The surface this binder covers is mostly helical, with exposed phenylalanine, methionine and leucine side chains set among glutamines and charged residues. It belongs to the cell fate regulator YlbF, a YheA/YmcA/DUF963 family protein from Tissierellia.

Target sequence: MNAYDEAHRLAKSIKESDEYKEYLEKQKKAFLNEKNKEMIEDLRQRAFEIQMEQLSGNEVSEEKVEKVQKLQDVLMLNPDIKDYFMAEMRFSQLIADIYDIIEEAVNVDIEEK

The binder is a 73-residue minibinder with a short leading loop and two helices.

Starting sequence: SPNGLPPHANLLATLIVVDQGLERAIRRYRRDVAGGSGREARRAARRLHRDFRALFAFLSAALAEGREEMRRL

Co-folded model of the target and the binder:
Amino acid sequence: MNAYDEAHRLAKSIKESDEYKEYLEKQKKAFLNEKNKEMIEDLRQRAFEIQMEQLSGNEVSEEKVEKVQKLQDVLMLNPDIKDYFMAEMRFSQLIADIYDIIEEAVNVDIEEK
Amino acid sequence: SPNGLPPHANLLATLIVVDQGLERAIRRYRRDVAGGSGREARRAARRLHRDFRALFAFLSAALAEGREEMRRL
Repeated sequence: MNAYDEAHRLAKSIKESDEYKEYLEKQKKAFLNEKNKEMIEDLRQRAFEIQMEQLSGNEVSEEKVEKVQKLQDVLMLNPDIKDYFMAEMRFSQLIADIYDIIEEAVNVDIEEK
Repeated sequence: SPNGLPPHANLLATLIVVDQGLERAIRRYRRDVAGGSGREARRAARRLHRDFRALFAFLSAALAEGREEMRRL
């Protein structure tokens, strides 16, 4: 059994999953409206900047956090955007679950000194 | 969320950080093993595993918050 061959089969299974297909379908639908796409990208950029401030040890602006909270609240009123966010979470959960399986195997092998 | 971000926005930010962190960790690993020594390769592998573990723990925490928000919807 070749681990690289099984990894390629796993990648194929991910691309064939309902989670991946739904994620791509909802992304396509949400991005058809250019205004929606621009607002989603703005949310992404603002959230990334806040995360980088926190990781750098800097104090995070409450004003920036509040603006992100308000933008997300407005976006969640749009059913296409809400559907996209939910599909993204389901797909991310699939990836995290797969990672947990791999990590258990790798931890055991690597932790043997 | 410790940074005050709502759960989905925190997940978005975390995905970007994890993607960039994985790429950087792999590049460092490749540089470190280029020397060819078995001891250096083992040290590089341990560092790579540590880096991946930290990045995926970070992602798992953001997903746990997102799962809770999704449950409420």

Every structure and every shift in binding described here is computed, and none is measured. Each round makes one change to the incumbent, the best design so far.

Is binding lost when arginine 53, in the binder's second helix, changes to methionine?

Result: Yes, predicted binding declines sharply. Arg53 only brushes the target's Tyr99, Glu103 and Asn107, yet with methionine the binder cannot be placed reliably. Its positive charge may matter near the acidic Glu103. Arginine stays.

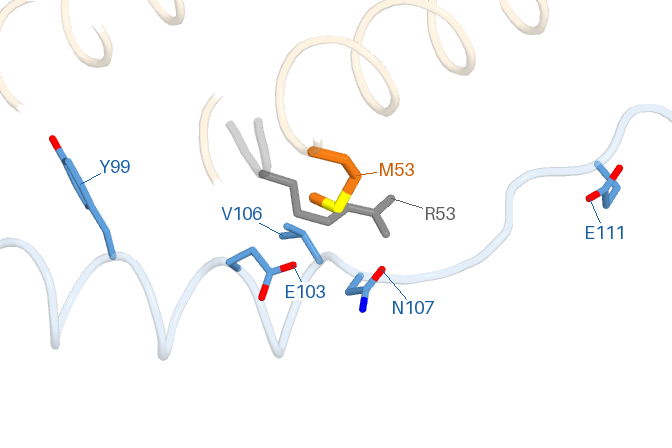
Arginine 53 to methionine, with the old side chain gray, the new one orange and target residues, including Tyr99, Glu103 and Asn107, blue. Throughout, dashed lines are the polar contacts of just the one model drawn; the discussion ignores those that don't recur across predictions.

Is binding impaired by changing glutamine's charged counterpart at the far end of that helix, arginine 67 to glutamine?

Result: Not at all; predicted binding is greatly enhanced. Arg67 rests against the target's Gln93, whereas Gln67 hydrogen-bonds to it and lies against the target's Met89. A shorter, neutral amide seems to suit this uncharged patch. This design becomes the incumbent.

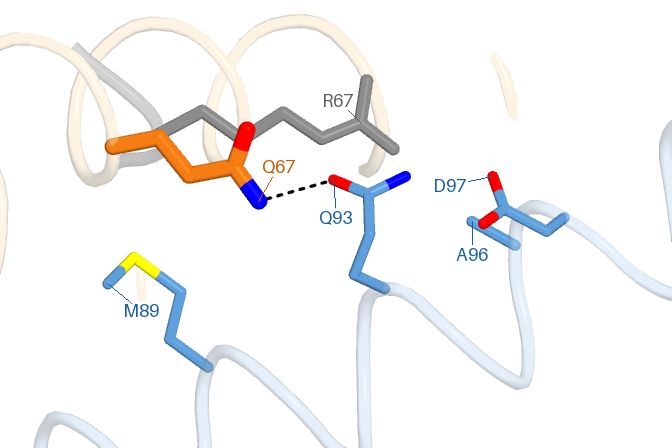
Arginine 67 to glutamine, near the target's Met89 and Gln93.

What is your call on valine 17 to tyrosine, in the first helix: keep, cut or indifferent?

Result: Keep; modelled binding improves. Valine reaches the target's Phe48, while the tyrosine ring also covers Met52 and Leu55, plausibly burying more hydrophobic surface. Elsewhere, the target's Gln72 gains a hydrogen bond from binder His8 and loses contact with binder Pro6. The incumbent now carries Tyr17 and Gln67.

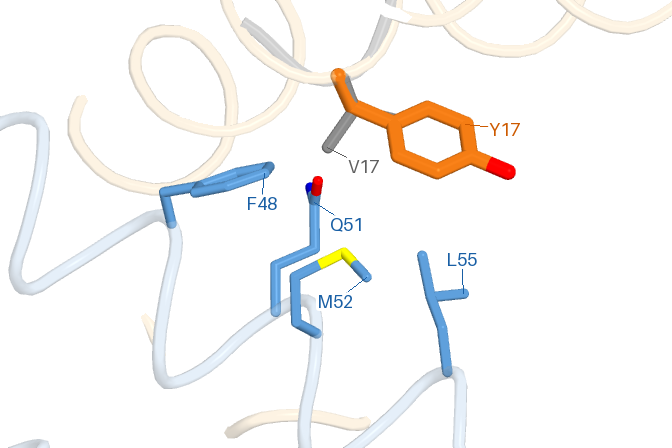
Valine 17 to tyrosine, with the target's Phe48, Met52 and Leu55.

How would you rate glycine 66 to alanine, in the second helix?

Result: Neutral, by prediction. Either residue just grazes the target's Met89. Alanine generally favors a helix, but its methyl group finds no new contact here, and the incumbent stands.

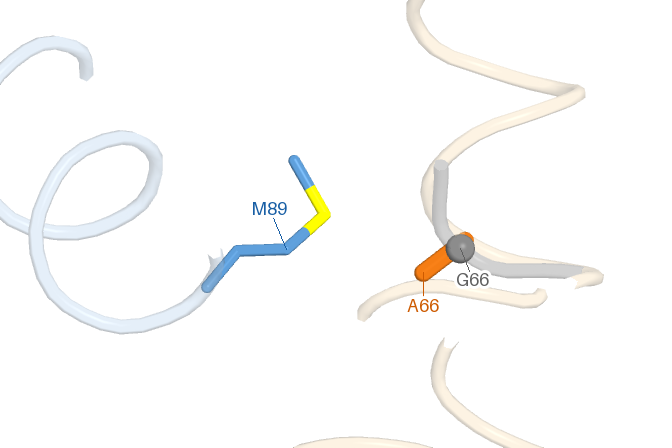
Glycine 66 to alanine, beside the target's Met89.

Is binding lost with leucine 15 to methionine, in the first helix?

Result: Yes, computed binding falls steeply. Both side chains lie against the target's Glu88, but binder His8 loses its hydrogen bond and packing with the target's Gln72, which binder Pro6 now touches. The more flexible methionine may shift how the helix sits. Leucine stays.

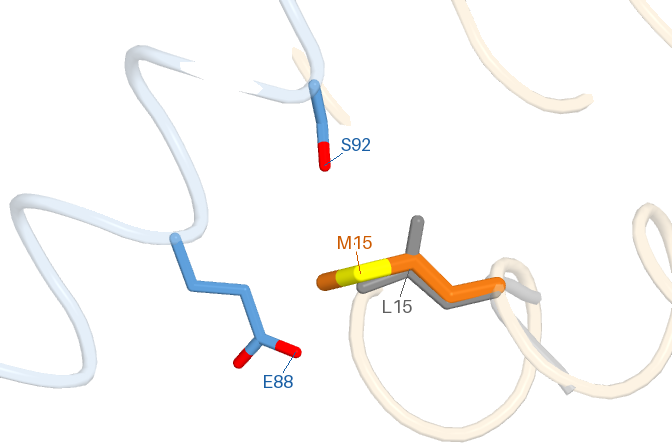
Leucine 15 to methionine, with the target's Glu88 and Ser92.

Is binding impaired by the neighboring change, isoleucine 16 to glutamate?

Result: Yes, it is predicted to be impaired. Isoleucine presses against the target's Arg44 and Phe48. Glutamate keeps only Phe48, and binder Ala13 loses contact with that ring. No salt bridge to Arg44 appears, which suggests that this arginine serves better as a packing surface than as a charge partner. Isoleucine stays.

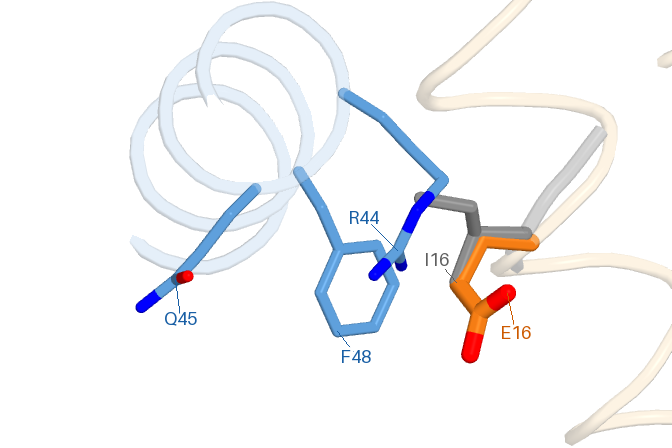
Isoleucine 16 to glutamate, near the target's Arg44 and Phe48.

Keep, cut or indifferent: histidine 49 to glutamine, in the second helix?

Result: Cut; modelled binding worsens. The histidine ring sits against Val108 in a target loop, while glutamine only skims that residue and the target's Tyr99. Looser packing may contribute.

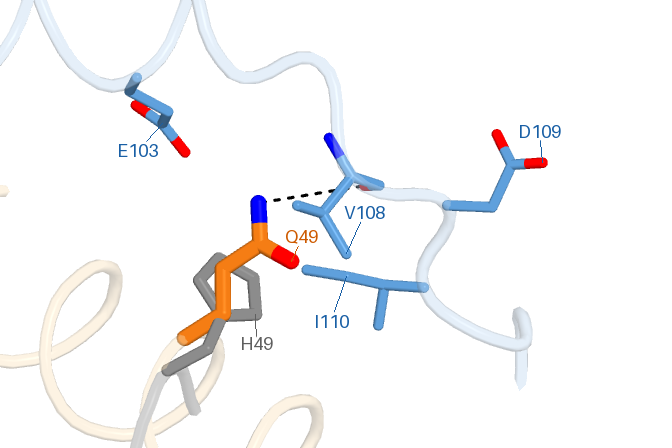
Histidine 49 to glutamine, with the target's Glu103, Val108 and Ile110.

How does leucine 15 to phenylalanine rate as a change to the first helix?

Result: Very harmful, by prediction, so it is dropped. The ring keeps the target's Glu88 and adds Ser92, while binder Pro6 gains the target's Val68 and Gln72. However, the hydrogen bond from binder His8 to Gln72 gives way to a backbone one. As with methionine, a different shape at position 15 seems to disturb contacts farther along the helix.

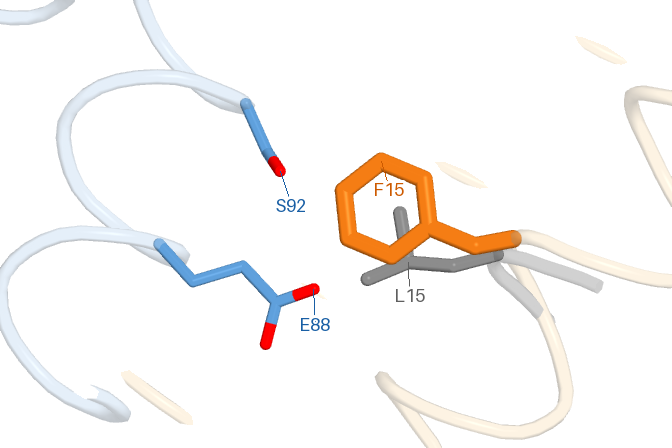
Leucine 15 to phenylalanine, beside the target's Glu88 and Ser92.

Is binding lost on changing the binder's tyrosine 17 to leucine?

Result: Yes, predicted binding declines. Leucine holds the target's Leu55 but gives up Phe48 and Met52, and binder Phe58 leaves the target's Gln51. Like valine, it is hydrophobic but apparently too small to span the patch. Tyrosine stays.

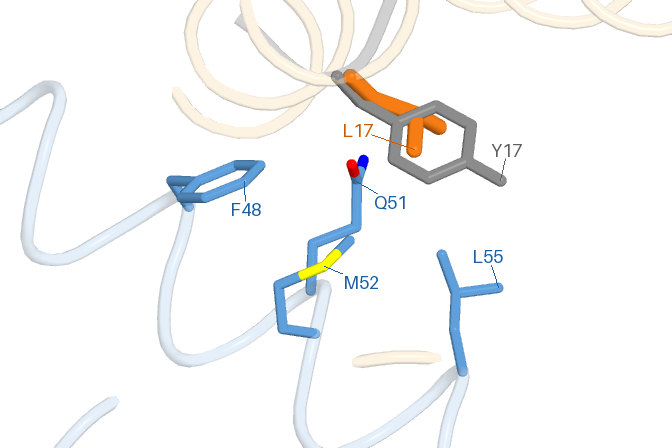
Tyrosine 17 to leucine, with the target's Phe48, Met52 and Leu55.

Does asparagine 10 to tyrosine, in the first helix, impair binding?

Result: Yes, severely, in the prediction. Asparagine hydrogen-bonds to the target's Gln51, whereas tyrosine merely leans on it. Binder Pro6, Thr14 and His49 gain contacts, but His8 loses its hydrogen bond to the target's Gln72. The additions apparently cannot repay the lost bonds, and asparagine stays.

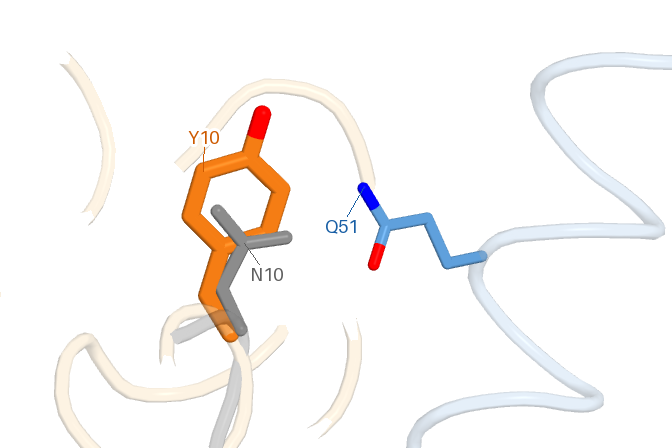
Asparagine 10 to tyrosine, next to the target's Gln51.

What is your call on threonine 14 to glutamine, a helical turn farther on: keep, cut or indifferent?

Result: Cut; computed binding worsens greatly. Both residues hydrogen-bond to the target's Gln51, and glutamine also packs against it. Binder Asn3 gains a bond to Gln51, but Asn10 loses its own, and His8 loses its bond to the target's Gln72 and its contact with Met76. The longer side chain probably upsets this polar network.

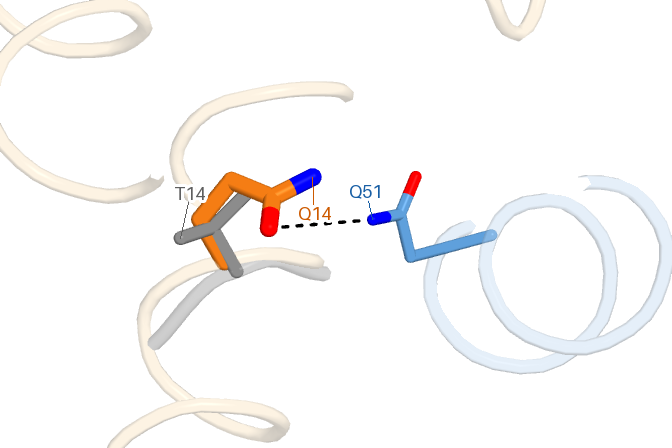
Threonine 14 to glutamine, with the target's Gln51.

How would you rate glutamate 69 to leucine, late in the second helix?

Result: Very harmful, as modelled. Glutamate makes only glancing contact with the target's Gln72, yet the leucine variant has no dependable bound arrangement. The contacts do not explain so large an effect. Glutamate stays.

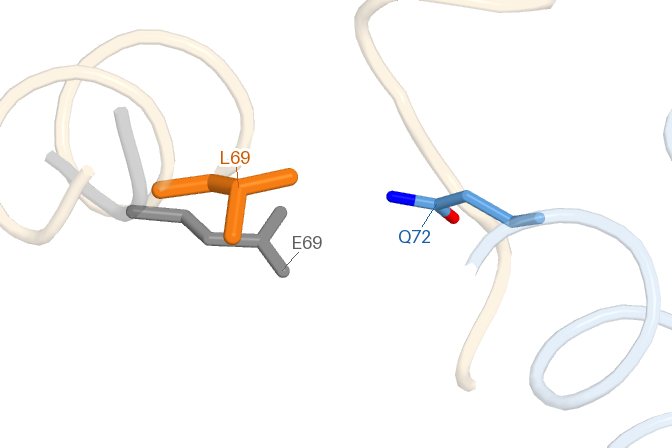
Glutamate 69 to leucine, near the target's Gln72.

Is binding lost with proline 6 to leucine, in the leading loop?

Result: Yes, predicted binding drops sharply. Proline rests on the target's Gln69, and with leucine the binder's position becomes uncertain. Proline's rigid ring may hold the loop in shape ahead of the first helix. The incumbent stands.

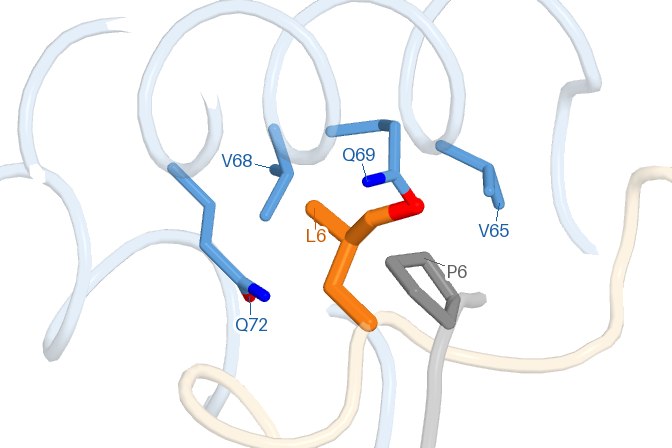
Proline 6 to leucine, with the target's Val68, Gln69 and Gln72.

Is binding impaired by asparagine 3 to lysine, in the same loop?

Result: No, it is expected to be preserved. Asparagine touches the target's Gln54, while lysine finds no lasting partner. Binder Leu5 loses the target's Val68, and binder Asn10 gains a backbone hydrogen bond to the target's Gln51, perhaps in compensation. The change is not carried forward.

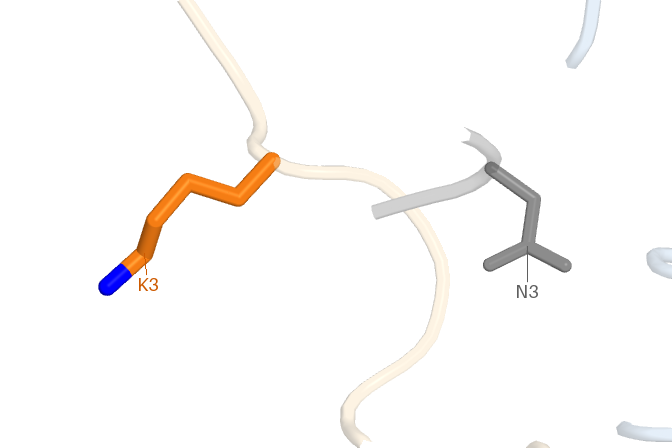
Asparagine 3 to lysine, with the old binder laid onto the new pose and no target residue near enough to draw.

Keep, cut or indifferent: histidine 49 to methionine, in the second helix?

Result: Indifferent; modelled binding is flat, so histidine stays. Methionine gives up the target's Val108 and only brushes Tyr99, while binder Phe56 gains the target's Ala96. That gain may offset the loss, so Val108 contact alone cannot account for both this round and the glutamine one.

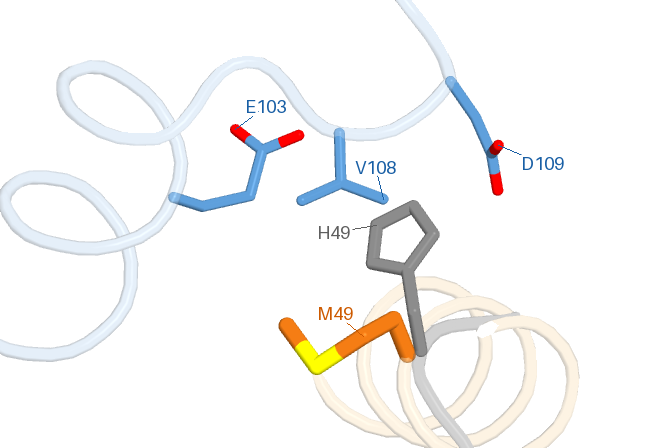
Histidine 49 to methionine, near the target's Glu103 and Val108.

How does alanine 13 to isoleucine, in the first helix, rate?

Result: Very harmful, by prediction. Alanine nestles among the target's Ala47, Phe48 and Gln51, and with isoleucine no trustworthy complex emerges. There is probably no room for a larger, branched side chain. Alanine stays.

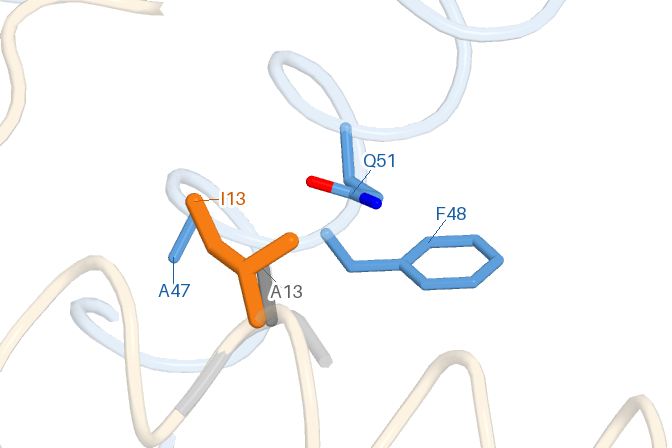
Alanine 13 to isoleucine, with the target's Ala47, Phe48 and Gln51.

Is binding lost with asparagine 10 to histidine, in the same helix?

Result: Yes, computed binding declines steeply. Histidine still hydrogen-bonds to the target's Gln51, and binder Pro6 and His49 gain contacts, but His8 again loses its bond to the target's Gln72. Tyrosine at position 10 shares that loss, suggesting that a ring here unsettles the helix even when the Gln51 bond survives. Asparagine stays.

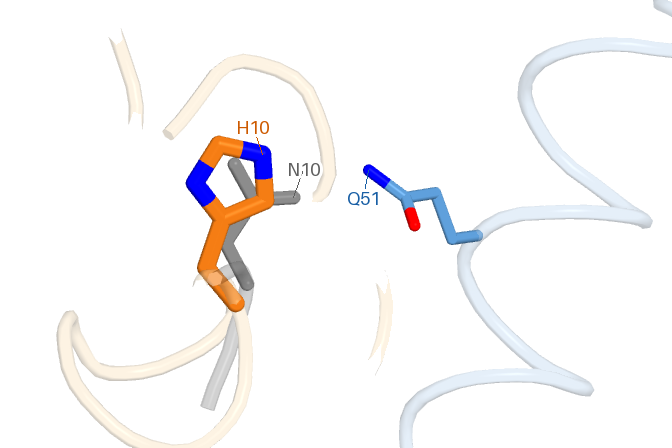
Asparagine 10 to histidine, beside the target's Gln51.

The best design overall combines arginine 67 to glutamine with valine 17 to tyrosine. It is predicted to bind far better than the starting design, with a confidently modelled interface.

Final sequence: SPNGLPPHANLLATLIYVDQGLERAIRRYRRDVAGGSGREARRAARRLHRDFRALFAFLSAALAEGQEEMRRL

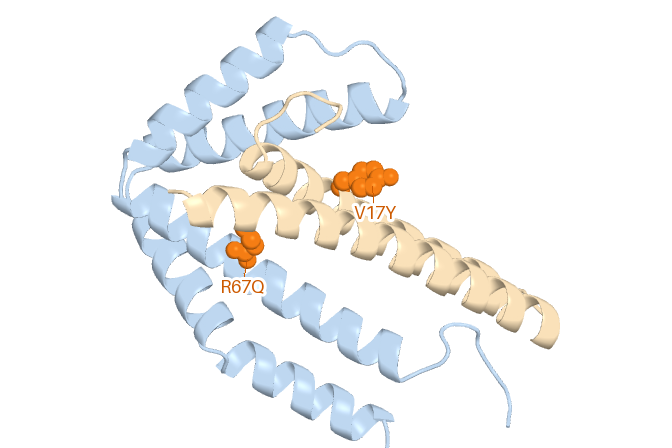
The whole final complex, with the target pale blue, the binder pale orange and the changed side chains, Tyr17 and Gln67, as orange spheres.

What, then, does this target want? Along the binder's first helix, the predictions favor side chains sized to the surface around the target's Phe48: a small alanine at 13, a hydrophobic isoleucine at 16 and a broad aromatic ring at 17. They also favor leucine at 15, compact Asn10 and Thr14 bonding to the target's Gln51, and His8 bonding to the target's Gln72. Every variant seen to lose that His8 bond fares far worse, although no round changes His8 itself.

On the second helix, the predictions favor a neutral glutamine at 67 against the target's Met89; its hydrogen bond to Gln93 is absent from the final model and so is less certain. They also favor keeping Arg53, which in that model forms a salt bridge with the target's Glu103, along with Glu69 and the loop's Pro6. Binder positions 3, 49 and 66 each accept a substitution without gain. The changes to avoid are added bulk at 10, 13 or 14, a reshaped side chain at 15, an acid at 16 and a smaller residue at 17.